The binder covers a mostly helical surface of a DUF2187 domain-containing protein from Bacillales. One helix runs through the site, with charged side chains at one end, threonines in the middle and a hydrophobic stretch beyond. The target's N-terminal helix and a patch of β-strand flank it.

Target sequence: MSSYQDFLREKQRIDEYVKNGYKITAVVGTLDGDSVELEKENTGEKQSILLRNADARKYITTLLIKRQLQKQ

Starting antibody Fv: VH: EVQLVQSGAEVKKPGASVKVSCKASGYTFTSYSMHWVRQAPGQGLEWIGYISPYRGKATYRRKFQGRVTMTADTSTSTVYMELSSLRSEDTAVYYCARGLKTGSPGLFLYWGQGTLVTVSS VL: DVQVTQSPSSLSASVGDRVTITCRSSQSLLHLSGVNFLSWYLHKPGKAPQLLIYEASKRASGVPDRFSGSGSGTDFTLTISSLQPEDFATYYCQQYWDEPFTFGQGTKVEIK

Modelled complex:
């Protein structure tokens, strides 16, 4: 499977959580990749996803920048 | 209001060590990385490394590896950078700069006022 | 390591002038999401650096409209459309694609 196809799959998964009202609350580096912690704003429900693709991890960076700098 | 307040200027001799502090306020200290950047006289900005205060884990630029140590004290919301085996070329203004929440992208919205470290015989 | 190089190293300008500073990266900073990992800072002696532009073209909060960033991939530009007295400073581009995060050598904008 190509690295680009891995990126699209992981990006789509992130996008689905964001569209469903989740916000990213933590990003933790692990030996296997980045563990992204999410929380649904209206319920407090918590989820965690593991990102292995380097471009998907950079995509998370763009979302964090958007949320933190554009809301400030 | 986010504020980063650094310790005062230091004068050191070659071979000594210096420890610069950066006290943070106005945000959840453990949620953001702290980076250090320096500027030598007549030179540009140079990134040194960062520390994640939640875990106390630090990452250093290769040229500083072995001479720099970064630590965090969560009880005082203070980050420290210690540079050892000082040389004249280490004379610089040292800045702390706050990264973004979680992770450590090198994008710095908030900076300390800078600490001049002078290394002279 | 990713390197960024600025041009020019210095320039002289008058209030009201249009100023253009370029930055070139040793590798592409364009991410698959369409975002460039390039920022611009302003730095005055005795002051902390100030973030002006991130993602190559987005102004940070509180930065005046006269500052704009453009470019993509390896070539980027900071433009000051009408230079003001408070804009005489040194400007730095910075890549945040990979560690070590690196700055250009700086462009000093001086009064003519």

Residues are numbered sequentially along each chain. Binder residues are marked VH or VL, and unmarked ones belong to the target. All structures and binding changes here are computed predictions, not laboratory measurements. Each trial is compared with the parent, the best design up to that point.

## Trial 1

What does VH Y32F, which removes a hydroxyl from CDR-H1, do?

Result: It is expected to make no real difference, and the parent stays. Either ring only grazes Gln68, so the hydroxyl seems to contribute little.

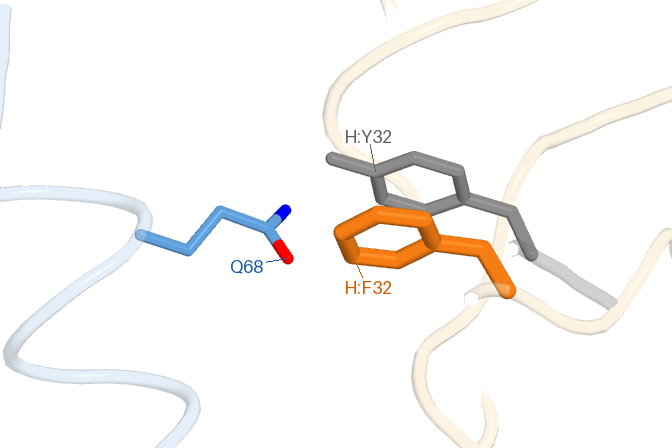
VH Y32F near Gln68, with the old side chain gray, the new one orange and target residues blue. In every panel, a dashed line is a polar contact in that particular model; the description keeps to bonds found in a majority of the models.

## Trial 2

How do VH Y32D, VH R55N and VL F37P fare together?

Result: The set is expected to hurt badly, and the variant cannot be placed reliably on the target. In the parent, VL Phe37 of CDR-L1 lies against Lys58, Thr61 and Thr62, while the two VH residues only brush Gln68 and Val28. Losing that phenyl ring is a plausible cause, but no replacement is isolated.

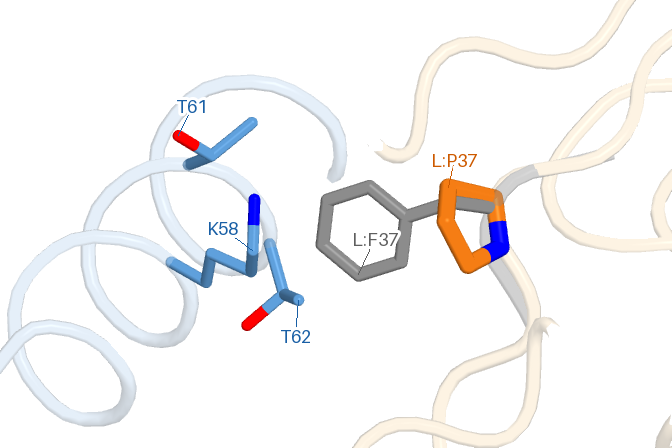
VL F37P laid onto the parent's pose, with Lys58, Thr61 and Thr62.

## Trial 3

What happens when VL W97Y puts a smaller aromatic in CDR-L3?

Result: Predicted binding is about the same, so the parent is kept. Both residues rest against Lys58 and hydrogen-bond to it through their backbone, suggesting that either ring serves. Added contacts from VH Leu100 to Gln68 and VL His31 to Asp55 bring no evident benefit.

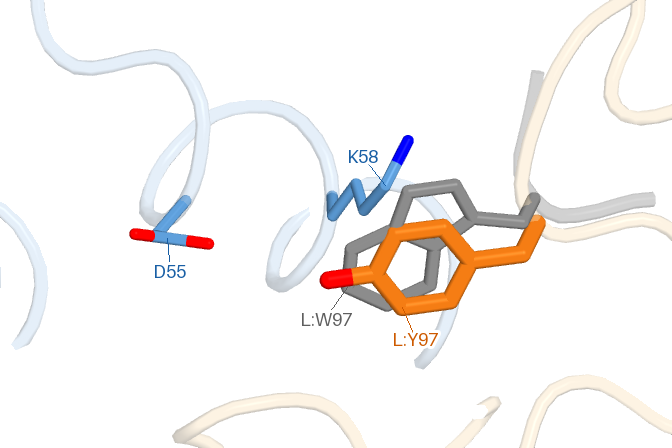
VL W97Y with Asp55 and Lys58.

## Trial 4

What follows from adding a hydroxyl with VL F37Y?

Result: This small replacement is expected to hurt greatly, leaving no dependable model of the complex. VL Phe37 sits directly on the central helix at Lys58, Thr61 and Thr62, where an extra hydroxyl may lack room or a hydrogen-bond partner.

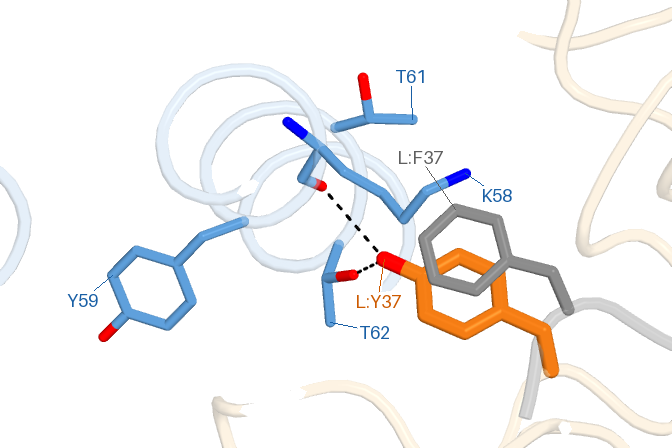
VL F37Y with Lys58, Tyr59, Thr61 and Thr62.

## Trial 5

How does VL E55M, which removes a charge from CDR-L2, compare?

Result: It is expected to help greatly and is carried forward. The glutamate only skims Thr62 and Ile65, whereas methionine settles against both and reaches Lys66. VH Thr102 also gains contact with Leu64. A flexible, nonpolar chain probably suits the surface around Ile65 better than a carboxylate, which prefers water.

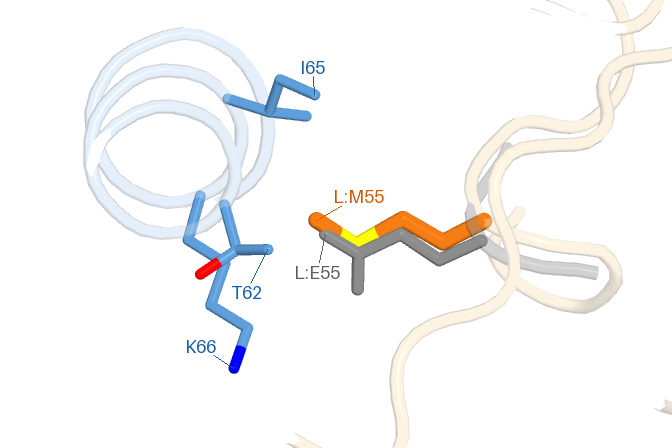
VL E55M with Thr62, Ile65 and Lys66.

## Trial 6

What does extra bulk in CDR-H3 do in VH L100W?

Result: The replacement is expected to hurt. Leucine contacts Ile65 and Leu69, while tryptophan meets Leu64, Ile65 and Gln68. VH Leu109 picks up Leu69, but VH Lys101 loses its backbone hydrogen bond to Gln68 and VH Thr102 leaves Ala26. The large ring may displace its loop neighbors.

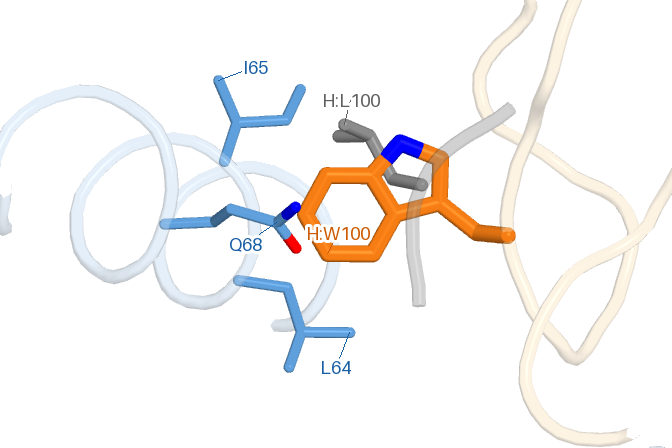
VH L100W with Leu64, Ile65 and Gln68, the parent laid onto the variant's pose.

## Trial 7

What if CDR-H3 takes VH G99S, K101Y and T102L at once?

Result: Together they are expected to hurt. VH position 99 has no stable contact either way. The tyrosine trades a backbone hydrogen bond to Gln68 for contacts with Val27 and Leu64 and a hydrogen bond to Thr61. The leucine keeps Ala26 and pairs its backbone with Val27, but lacks threonine's contact with Leu64 and hydrogen bond to the Thr25 backbone. These mixed changes single out no cause.

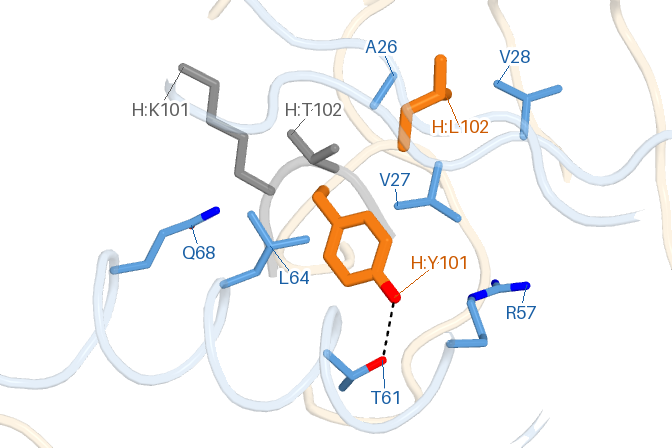
VH T102L and K101Y with Ala26, Val27, Thr61, Leu64 and Gln68.

## Trial 8

Does VH R55L in CDR-H2 change anything?

Result: No appreciable effect is expected, and the parent remains. Arginine barely reaches Val28 and leucine makes no lasting contact, consistent with a peripheral position in this parent.

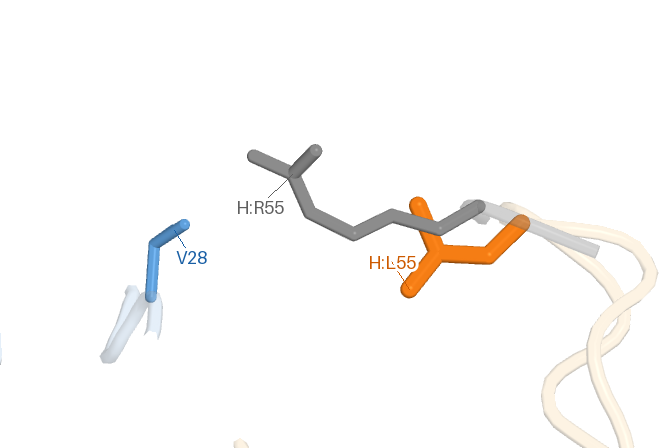
VH R55L with Val28.

## Trial 9

What comes of VH P105F in CDR-H3?

Result: Phenylalanine is expected to help, and this variant becomes the parent. Proline contacts only Thr61, but the aromatic ring also reaches Val27, Arg57, Ile60 and Leu64, apparently filling a largely nonpolar groove between strand and helix. VH Tyr54 gains contacts with Ala26 and Val28 and a hydrogen bond to Glu37. These gains seem to outweigh losses elsewhere, including the bond from VH Lys101 to Gln68.

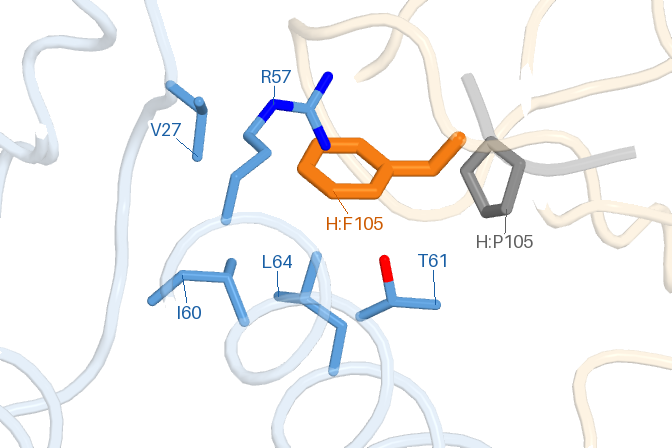
VH P105F with Val27, Arg57, Ile60, Thr61 and Leu64.

## Trial 10

How does VH T102E, which places a charge beside the strand, fare?

Result: It is expected to hurt severely. Threonine lies against Ala26 and hydrogen-bonds to the Val27 backbone, while glutamate hardly touches Val27. VH Tyr54 also loses its strand contacts, although VH Leu100 and VH Phe105 touch more of the helix. A long, charged side chain probably fits poorly so close to the strand.

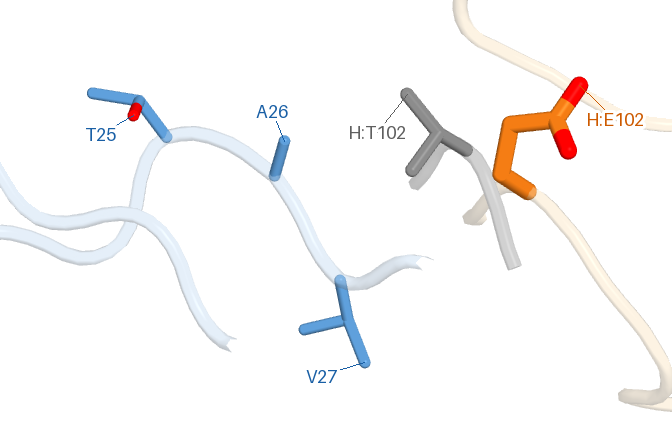
VH T102E with Thr25, Ala26 and Val27.

## Trial 11

What does VH L100W do now that VH Phe105 is present?

Result: Here it is expected to hurt greatly. Tryptophan contacts Ile65 and Gln68 but gives up leucine's contact with Leu64 and backbone hydrogen bond to Gln68. VH Tyr54 also loses its hold on the strands. Despite some new contacts elsewhere, the ring appears too bulky in both parents.

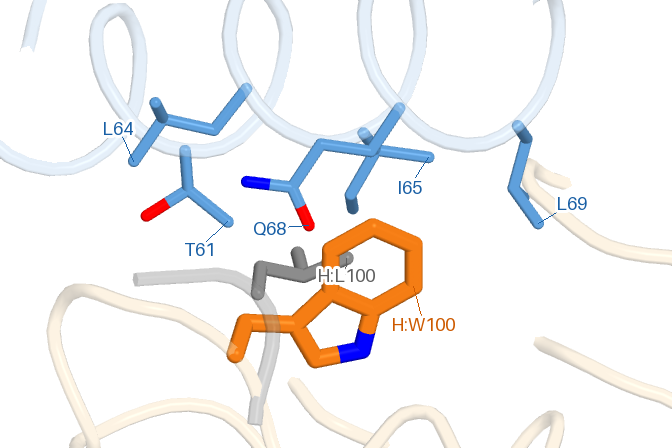
VH L100W with Thr61, Leu64, Ile65, Gln68 and Leu69.

## Trial 12

What is the joint effect of VH Y54R, VL L32Y and VL M55E?

Result: The combination is expected to help, and all three pass into the new parent. In CDR-H2, VH Arg54 forms a salt bridge with Glu37 in place of tyrosine's packing and hydrogen bond. In CDR-L1, VL Tyr32 covers Tyr4, Phe7 and Asp55, as leucine did. The restored VL Glu55 keeps Ile65 but loses Thr62. The charge pair or the larger ring may offset giving up methionine, but neither can be credited alone.

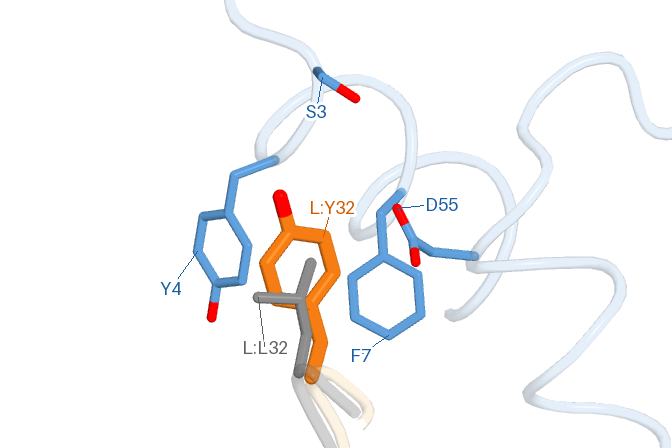
VL L32Y with Ser3, Tyr4, Phe7 and Asp55.

## Trial 13

What happens when VL W97D sets an acid next to Lys58?

Result: Aspartate is expected to hurt sharply. It still touches Lys58 and even forms a salt bridge with it, while VL Phe37 loses Thr61. Since tyrosine is tolerated here, aromatic bulk probably matters more than another charge beside VL Asp98, which already pairs with that lysine.

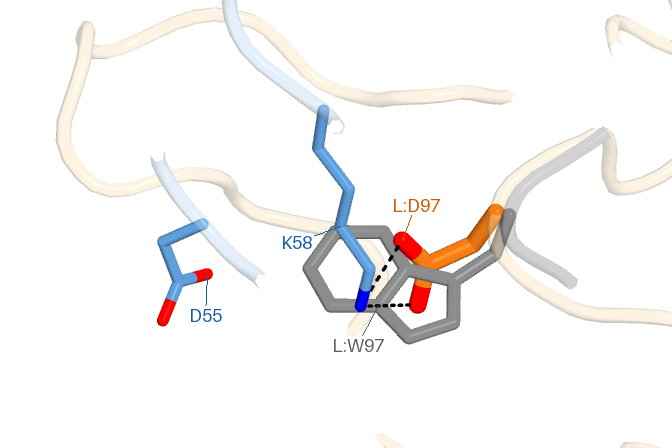
VL W97D with Asp55 and Lys58.

## Trial 14

How does the design respond to VH R98H, VH L107N and VL E55D?

Result: These are expected to hurt greatly, and no trustworthy pose emerges. In the parent, VH Leu107 of CDR-H3 and VL Glu55 both press on Ile65, while VH Arg98 only grazes Gln68. Short polar side chains may cover the isoleucine poorly, though the individual effects are unknown.

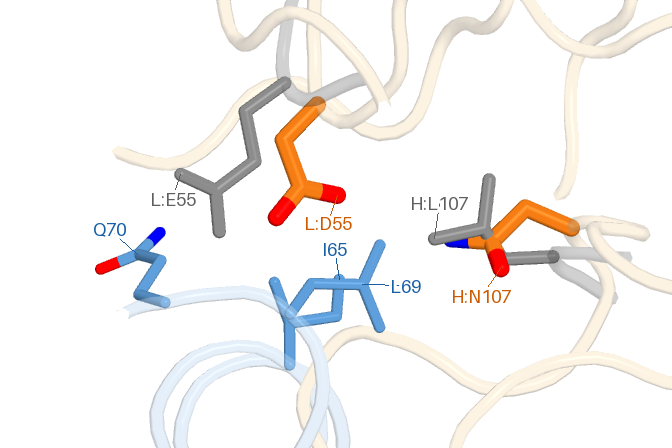
VL E55D and VH L107N laid onto the parent's pose, with Ile65, Leu69 and Gln70.

## Trial 15

What about VH K101T with VL Y32D and VL Y54R?

Result: The trio is expected to hurt badly, leaving the binder's placement uncertain. In the parent, VH Lys101 contacts Thr25 and Leu64, VL Tyr32 covers Tyr4, Phe7 and Asp55, and VL Tyr54 meets Ile65, Leu69 and Gln70. Putting charges against two largely nonpolar patches is a likely problem.

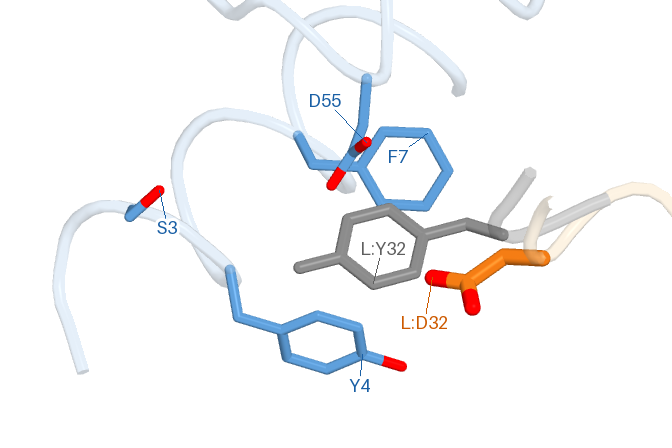
VL Y32D with Ser3, Tyr4, Phe7 and Asp55.

## Trial 16

What does the framework replacement VL Y54N do alone?

Result: Asparagine is expected to hurt greatly, with no reliable pose to inspect. It is probably too small and polar to replace the ring over Ile65, Leu69 and Gln70. Framework residues can thus be part of the binding surface.

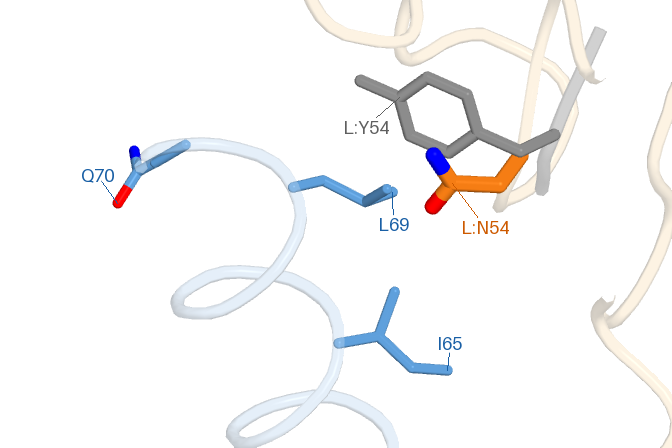
VL Y54N with Ile65, Leu69 and Gln70.

## Trial 17

How does VH S31P in CDR-H1 compare?

Result: Proline is expected to hurt severely. Serine barely meets Thr25 and proline has no steady contact, so local packing does not explain this. Elsewhere, VH Arg54 loses its salt bridge and VH Leu100 loses Leu64 and Gln68, while its neighbors gain contacts. Proline's restricted backbone may shift the adjacent loops.

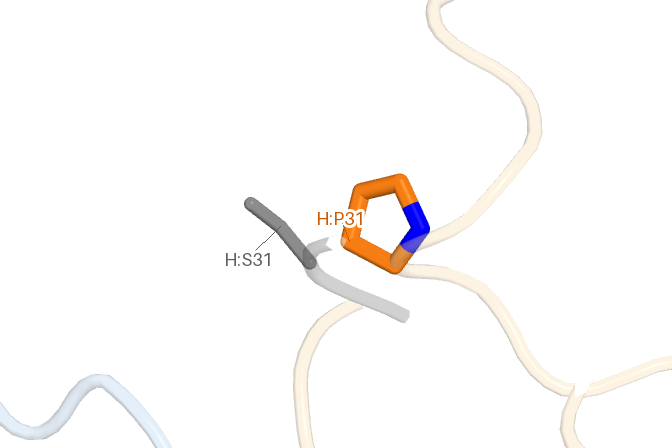
VH S31P, with no target residue close enough to draw.

## What the predictions favor

The best design is the variant from trial 12, predicted to bind far better than the start. It carries VH Y54R, VH P105F and VL L32Y, with VL position 55 back at glutamate.

Final sequence: VH: EVQLVQSGAEVKKPGASVKVSCKASGYTFTSYSMHWVRQAPGQGLEWIGYISPRRGKATYRRKFQGRVTMTADTSTSTVYMELSSLRSEDTAVYYCARGLKTGSFGLFLYWGQGTLVTVSS VL: DVQVTQSPSSLSASVGDRVTITCRSSQSLLHYSGVNFLSWYLHKPGKAPQLLIYEASKRASGVPDRFSGSGSGTDFTLTISSLQPEDFATYYCQQYWDEPFTFGQGTKVEIK

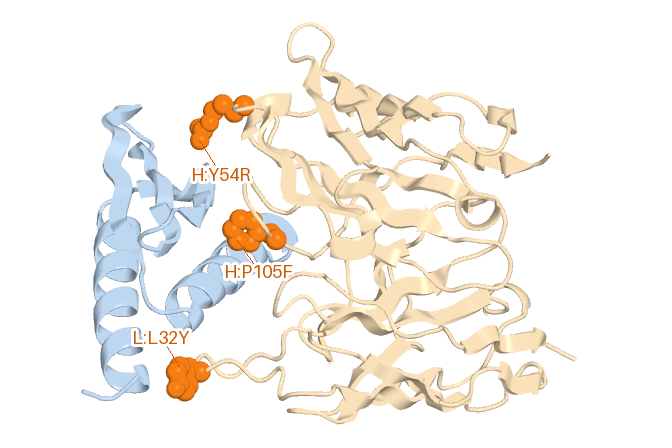
The whole final complex, target pale blue and binder pale orange, with side chains that differ from the start as orange spheres.

The predictions favor closely fitted aromatic and aliphatic side chains along the central helix: VL Phe37 over Lys58, Thr61 and Thr62, tryptophan or tyrosine at VL position 97, and VH Phe105 between helix and strand. Around Ile65, they favor VH Leu100 and VL Tyr54, probably along with VH Leu107. Methionine at VL position 55 is expected to help as a single replacement, but is untested in the final design.

At the edges, the best model places a small VH Thr102 against the strand, VH Arg54 and VH Arg55 at Glu37, and VL Asp98 at Lys58. VL His31 and VL Tyr32 cover Phe7 and Asp55.

The predictions argue against swapping contact aromatics for small polar or charged residues, even to gain a salt bridge. They also disfavor a hydroxyl on VL Phe37, tryptophan at VH position 100, glutamate at VH position 102 and proline at VH position 31.